The binder covers a patch of a bacterial DUF302 domain-containing protein made of a strand near the N-terminus, the loop that follows it, a neighbouring turn and strand, and the end of a helix near the C-terminus.

Target sequence: MLAGLFHWYSPYDVAQTARQLEDALKVQGFTIFTHFDHSRAAQEVGYQMLPTVVLVFGNPKGGTPLMLAAPTLAIDLPSKILIRQDKNLTVEVFFNTMAYLKERHHLINMDKEVIDFDQKVREIIRSSLRPHHRCV

The binder is a nanobody, which starts from this sequence: QVQLVESGGGLVQAGGSLRLSCGASGTSFTIVLMGWYRQASGKQRELVASITSDGRTNYADSVKGRFTISRDNAKNTVYLQMNSLKPEDTAVYYCKAAINGETDGAEYWGQGTQVTVSS

Predicted structure:
Amino acid sequence: MLAGLFHWYSPYDVAQTARQLEDALKVQGFTIFTHFDHSRAAQEVGYQMLPTVVLVFGNPKGGTPLMLAAPTLAIDLPSKILIRQDKNLTVEVFFNTMAYLKERHHLINMDKEVIDFDQKVREIIRSSLRPHHRCV
Amino acid sequence: QVQLVESGGGLVQAGGSLRLSCGASGTSFTIVLMGWYRQASGKQRELVASITSDGRTNYADSVKGRFTISRDNAKNTVYLQMNSLKPEDTAVYYCKAAINGETDGAEYWGQGTQVTVSS
């Protein structure tokens, strides 16, 4: 539906979803730079917002060559995953794909690196959020 | 192609019971969430109950204690047991499924089943 956003459902709440994605990203060699908890920030200024977290993650070895080739890309990096709950308690995950950012910033080359990065992140999200068969 | 088929609606007197069923077909992917929504004439569609693949449930306040959602993961089927029905429960009831497909997550809706509760 939205251009450049990979979309996935989570069977877990936002906090657990964020922890599982963070752990899986670290295992796959990514750095977690920060979290933005938008619902907590909204509460601090007097608004109610359903749980909404953005994970900020990346790998300088992959990101630096992209920025050298298209310097304006730095405004959109590191990569981000949005985790949110709607009013019906559905938990959704969105990933801002590098393919979209490549197009936005007119990155002419490095198609394989961009495709490989997006495929890797999508698979991390898919495998991290598979519903478990009963444990125990 | 994914299809959701509701059944079990009908006309019932106030205080009565109905059991709705919704079967999902056309997918081998795990259905992350199934749920029931309703739309009364002239009103917006609202959540009634939902259940995740690991069994966690959520209910609208107006139906708590009267309605029970359950699912059979092997049959990809969700059920809504509606007890102590009230005229205010009259609506078209829709089934929803949230499914993580090969490339993207998507939601699917049934065509709806009418529930009419006479006073």

Residues are numbered sequentially along each chain, not by an antibody scheme. All structures and effects on binding described here come from computation, not measurement.

At the start, the binder's CDR3 lies along target H7 to Y9 and reaches helix residue R126. CDR1 covers target Y9 to P11 and P131, CDR2 meets target P131 and L89, and the framework rests on target N88. Each mutant is made from the best design so far, called the reference, and compared with it.

N100A shortens a CDR3 asparagine that lies against target W8 and Y9 and hydrogen-bonds to the Y9 backbone. The mutant is a poorer predicted binder. The pose shifts, leaving A100 against target P11. Binder F29, L33 and R56 find target R130, T90 and L89, respectively, while the packing of binder T30 on target P131 and of the framework on target N88 is lost. The asparagine probably helps hold CDR3 in register with the strand.

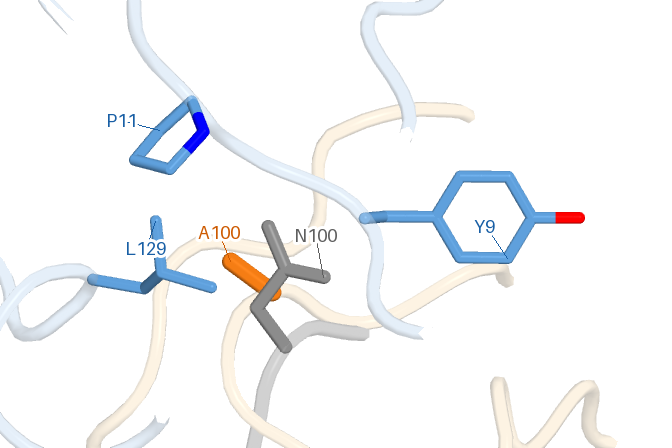
N100A is shown with the old binder laid onto the new pose, the old side chain in gray, the new one in orange, and target Y9, P11 and L129 in blue. Dashes in these pictures mark polar contacts in a single prediction; the text counts only contacts that most of the models share.

T52D puts a charge in CDR2, where the threonine only grazes target P11. The calculation disfavors it. The aspartate makes the same marginal contact, so it may pay for losing water beside a nonpolar ring without gaining a partner.

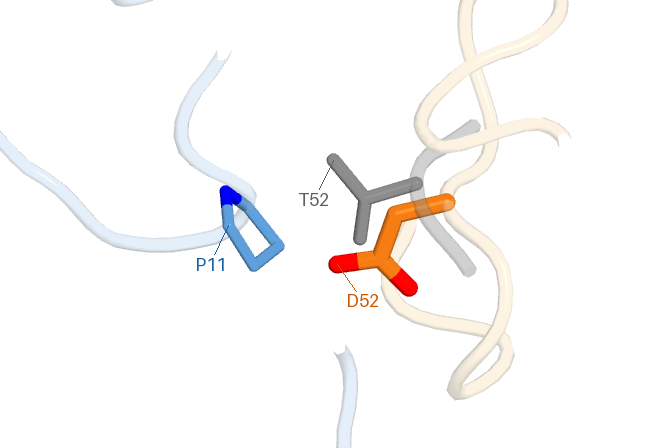
T52D is shown beside target P11.

D54V replaces a CDR2 aspartate that also just brushes target P11. This mutant is predicted to bind more tightly and becomes the reference. The valine nestles against target P11, Y12 and P131, and binder T52 gains a hydrogen bond to the P11 backbone. Two prolines and a tyrosine make a largely nonpolar surface, which likely suits valine better than a carboxylate.

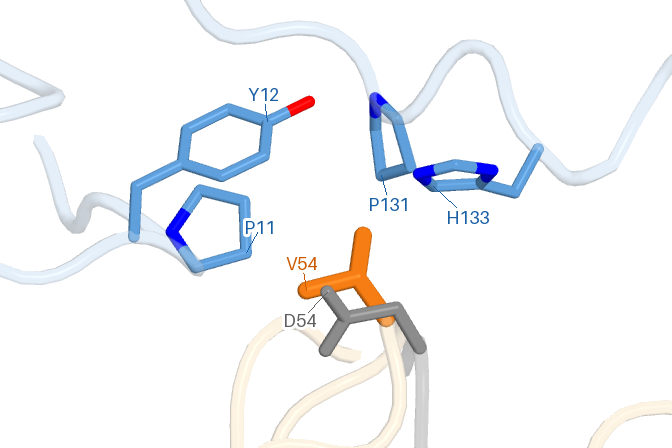
D54V is shown with target P11, Y12, P131 and H133.

A98L enlarges a CDR3 alanine that rests on target Y9. The calculation favors the edit, making D54V+A98L the reference. The leucine sits on the same tyrosine, while binder N100 stops packing there and binder Y37 trades packing on target N88 for a hydrogen bond to it. The longer side chain plausibly covers more of the aromatic ring.

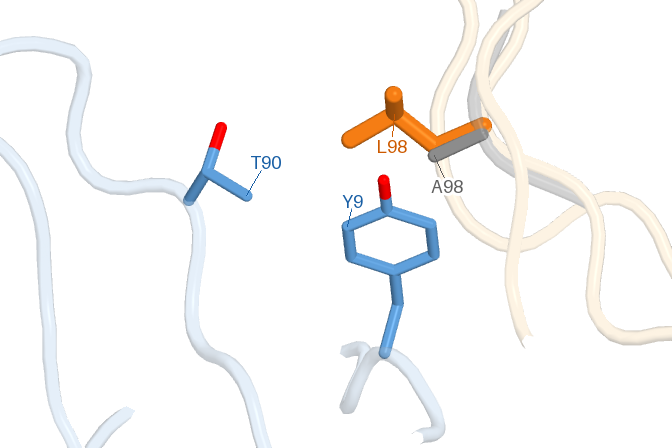
A98L is shown with target Y9 and T90.

L33W puts a large ring in CDR1, in place of a leucine in faint contact with target T90. Predicted binding weakens. The tryptophan does lie against T90, but binder N58 loses a hydrogen bond to the backbone of target N88, which suggests that the bulk disturbs the fit around this turn.

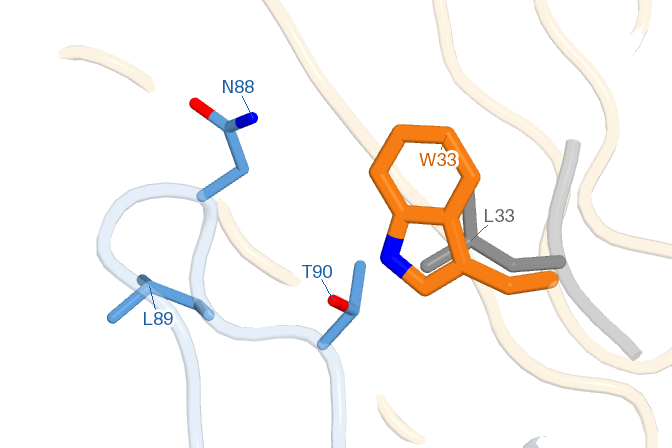
L33W is shown with target N88, L89 and T90.

A106P changes a CDR3 alanine that skims target Y9. The result is a far poorer predicted binder. The proline finds no lasting contact, and although binder N100 returns to target Y9, the main-chain hydrogen bond between binder G105 and target H7 disappears. Proline restricts the backbone and probably bends it away from the shape that pairs with the strand.

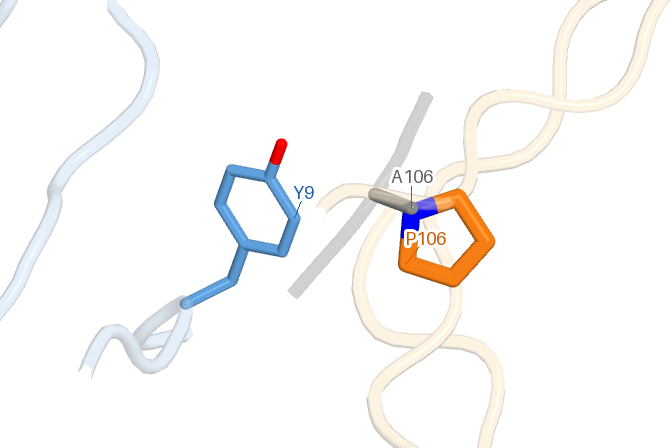
A106P is shown with target Y9.

T103A trims a CDR3 threonine that, in this reference, lightly touches target F6 and W8. Predicted binding is essentially unchanged, and T103 stays. The alanine grazes the same residues and target R126, so the threonine's hydroxyl and methyl groups seem to contribute little here.

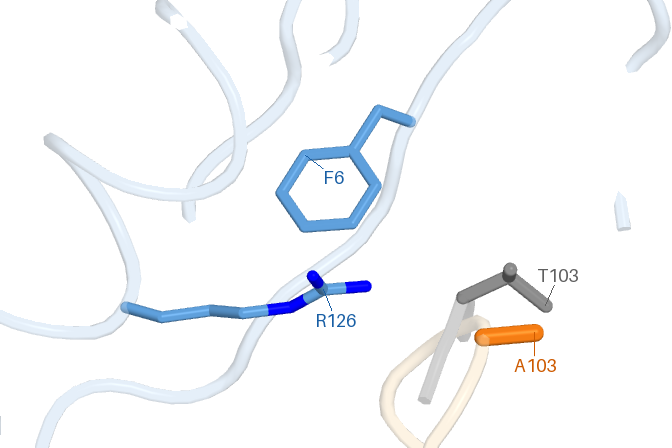
T103A is shown with target F6 and R126.

G101A adds a methyl group to a CDR3 glycine with no consistent target contact. The calculation has no clear preference, so the glycine is kept. The alanine's backbone hydrogen-bonds to target R126, but that bond brings no evident benefit.

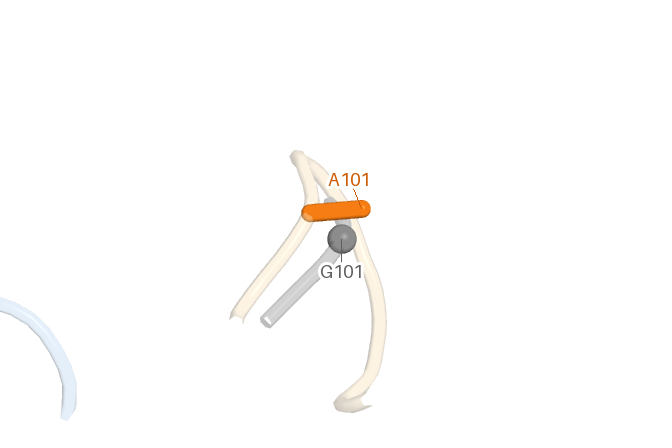
G101A is shown with no target residue close enough to be drawn.

T52I replaces the CDR2 threonine that now both rests on target P11 and bonds to its backbone. The mutant is predicted to bind more weakly. Isoleucine keeps the packing but lacks the hydrogen bond. Binder V54 and R56 also come away from target Y12, and binder V32 from target S10. Together with T52D, this suggests that the site prefers a small, uncharged, polar side chain.

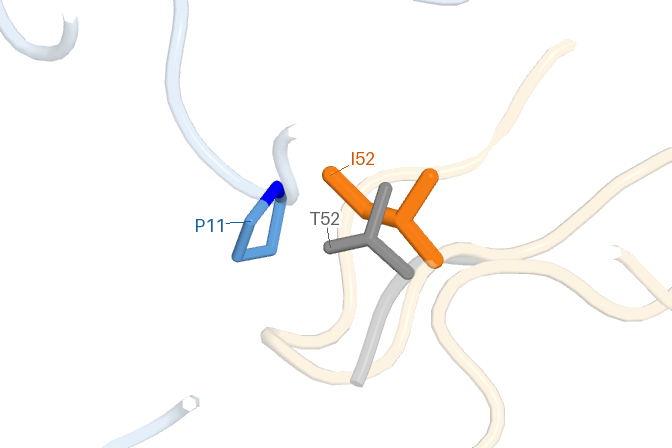
T52I is shown beside target P11.

L98Q exchanges the CDR3 leucine on target Y9 for a polar residue of similar size. The two are about equal as predicted binders, and leucine remains in the reference. Glutamine still lies on Y9 and adds a hydrogen bond to target T90. The earlier gain over alanine may therefore owe more to reach than to hydrophobicity.

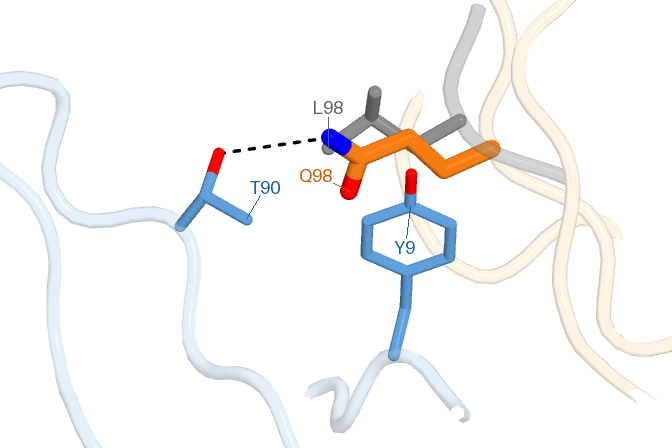
L98Q is shown with target Y9 and T90.

R56Q removes the charge of a CDR2 arginine lying against target Y12 and D13. This edit is disfavored by the calculation. Glutamine only brushes target P11 and D13, and new packing of binder S53 on target P131 and binder N100 on target Y9 does not compensate. Arginine likely offers both the length to reach the tyrosine and a charge that complements the aspartate.

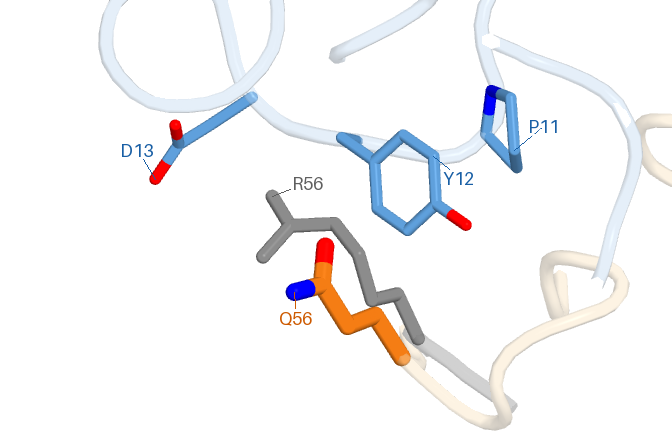
R56Q is shown with target P11, Y12 and D13.

N100D makes an acid of the CDR3 asparagine, which sits on target W8 and bonds to the Y9 backbone. Predicted binding stays about level, and the edit is not carried forward. Aspartate keeps both contacts and also packs against Y9. Binder E102 gains a backbone hydrogen bond to target W8 and a salt bridge to target R122, and binder T103 settles on target F6. The cost of partly burying a charge may offset these additions.

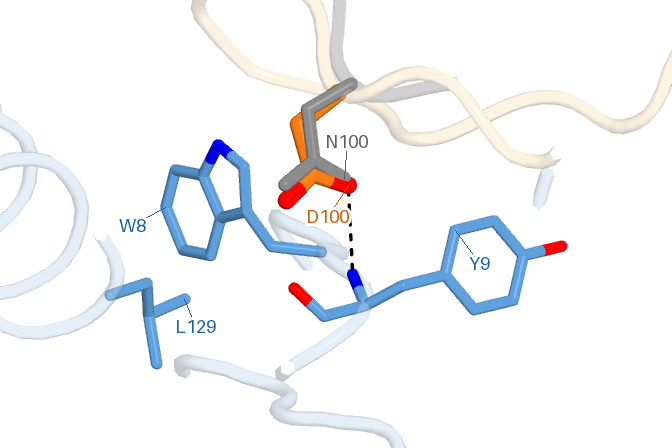
N100D is shown with target W8, Y9 and L129.

N100T places a beta-branched residue at the same contact with target W8 and the Y9 backbone. The mutant is predicted to bind much more weakly. Threonine retains both interactions, and binder S53 gains target P131, so the contacts do not explain the drop. Across the alanine, aspartate and threonine mutants, the shape shared by asparagine and aspartate appears to be what matters.

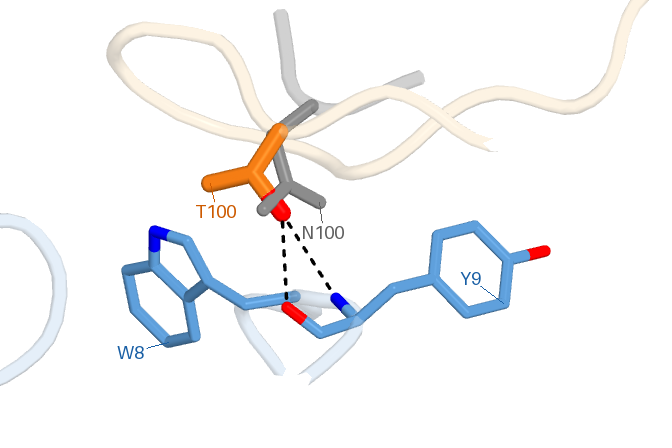
N100T is shown with target W8 and Y9.

S50Y enlarges a CDR2 serine that hardly reaches target N88. It gives a poorer predicted binder. The tyrosine lies on target L89 and bonds to its backbone, but target N88 loses both its packing with binder L47 and its backbone bond to binder N58. As with L33W, a large ring seems to win new contacts at the expense of more useful ones.

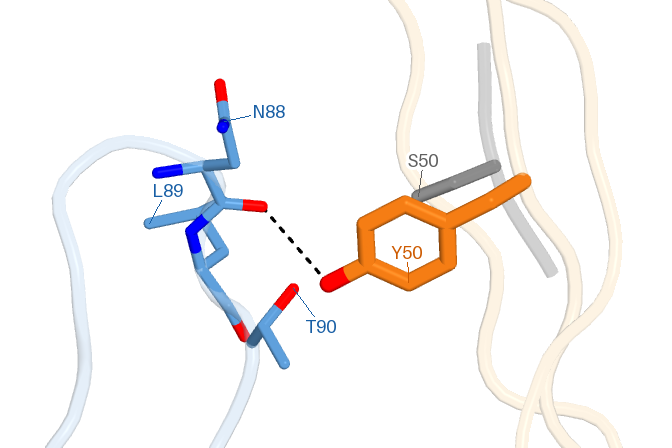
S50Y is shown with target N88, L89 and T90.

V32L adds one carbon to the CDR1 valine seated on target Y9, S10 and P11. The calculation strongly disfavors it. Leucine touches all of these and target P131 as well, so no lost contact accounts for the result. One possibility is that valine already fills the space and leucine strains the fit.

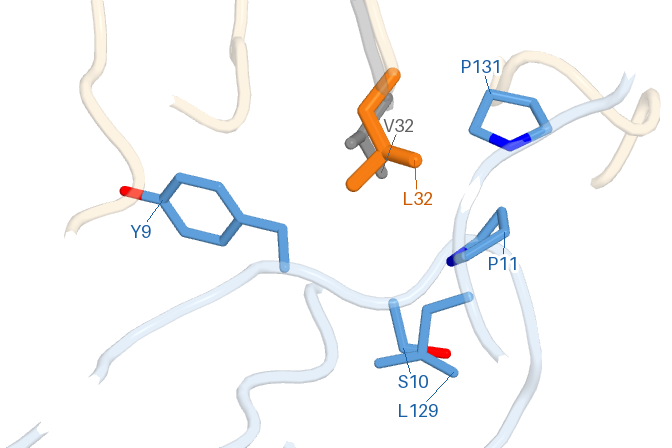
V32L is shown with target Y9, S10, P11, L129 and P131.

G105R gives a long side chain to the CDR3 glycine whose backbone pairs with that of target H7. Binding is predicted to be weaker. The arginine lies against target H7 and Y9 and hydrogen-bonds to H7, but the main-chain pairing is gone. As A106P also suggests, that pairing is probably hard to replace.

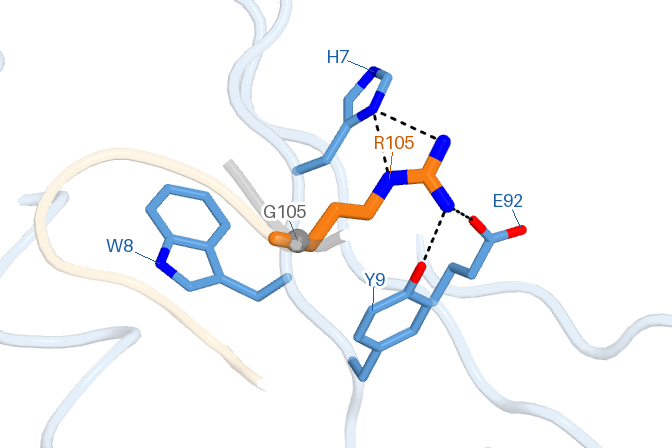
G105R is shown with target H7, W8, Y9 and E92.

D104Q replaces a CDR3 aspartate in glancing contact with target M1, H7 and W8. The mutant is a better predicted binder and becomes the reference. Glutamine rests on target M1 and bonds to the backbone of target L5. Binder E102 gains a backbone bond to target W8 and a salt bridge to target R122, and binder T103 packs against target F6. These E102 and T103 contacts also appear in N100D without benefit, so the gain may come mainly from the longer, neutral amide itself.

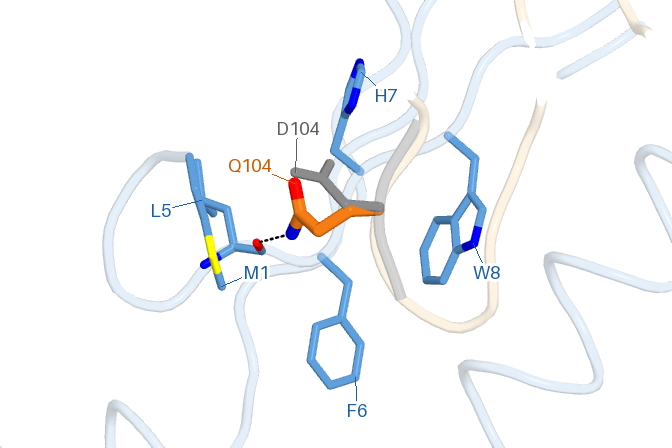
D104Q is shown with target M1, L5, F6, H7 and W8.

E107N shortens and neutralizes a CDR3 glutamate at the fringe of target Y9. Predicted binding falls sharply. The asparagine grazes Y9 as before, but the rest of the loop changes: binder G101 and E102 lose their backbone bonds to target W8, and E102 its salt bridge to target R122. In exchange, binder N100 packs on target Y9 and the E102 backbone bonds to target R126. The glutamate may support the shape of CDR3 more than it grips the target.

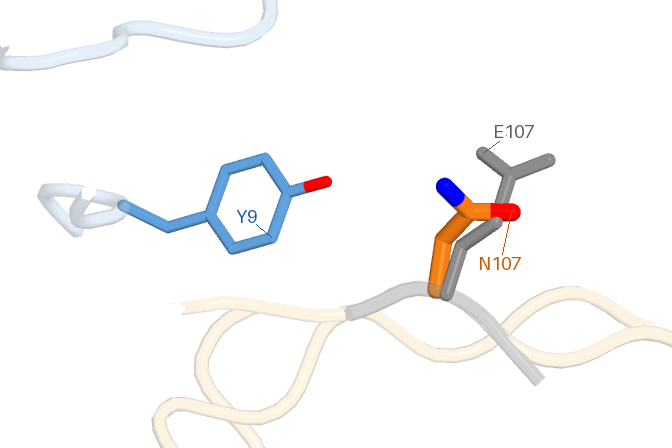
E107N is shown with target Y9.

The best design overall is D54V+A98L+D104Q, a far better predicted binder than the start, with a confidently modelled interface.

Its sequence is: QVQLVESGGGLVQAGGSLRLSCGASGTSFTIVLMGWYRQASGKQRELVASITSVGRTNYADSVKGRFTISRDNAKNTVYLQMNSLKPEDTAVYYCKALINGETQGAEYWGQGTQVTVSS

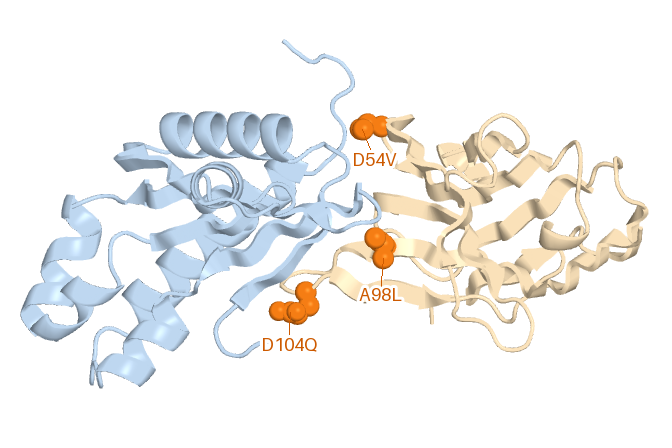
The whole final complex is shown with the target in pale blue, the binder in pale orange, and the side chains of D54V+A98L+D104Q as orange spheres.

Against this target, the predictions favor a CDR3 that pairs with the N-terminal strand, with the backbones of binder T103 and G105 bonded to that of target H7. Along this loop they favor leucine or glutamine at 98 to cover target Y9, asparagine or aspartate at 100 against target W8 and the Y9 backbone, glutamine at 104 to reach target M1 and L5, and glycine at 105. Binder E102 bridges to target R122, and binder E107 is best kept despite its slight contact. Binder positions 101 and 103 each tolerate alanine.

Around target P11, the predictions favor compact binder side chains: valine at 32 and 54, and threonine at 52, with arginine at 56 extending to target Y12 and D13. At target N88, they favor leaving the contacts of binder Y37, L47 and N58 undisturbed. On the binder, they disfavor large aromatic rings at 33 and 50, aspartate or isoleucine at 52, alanine at 100, arginine at 105 and, most strongly, leucine at 32, threonine at 100, proline at 106 and asparagine at 107. Extra contacts alone are a poor guide to predicted binding, especially when they cost an existing hydrogen bond to the target's backbone.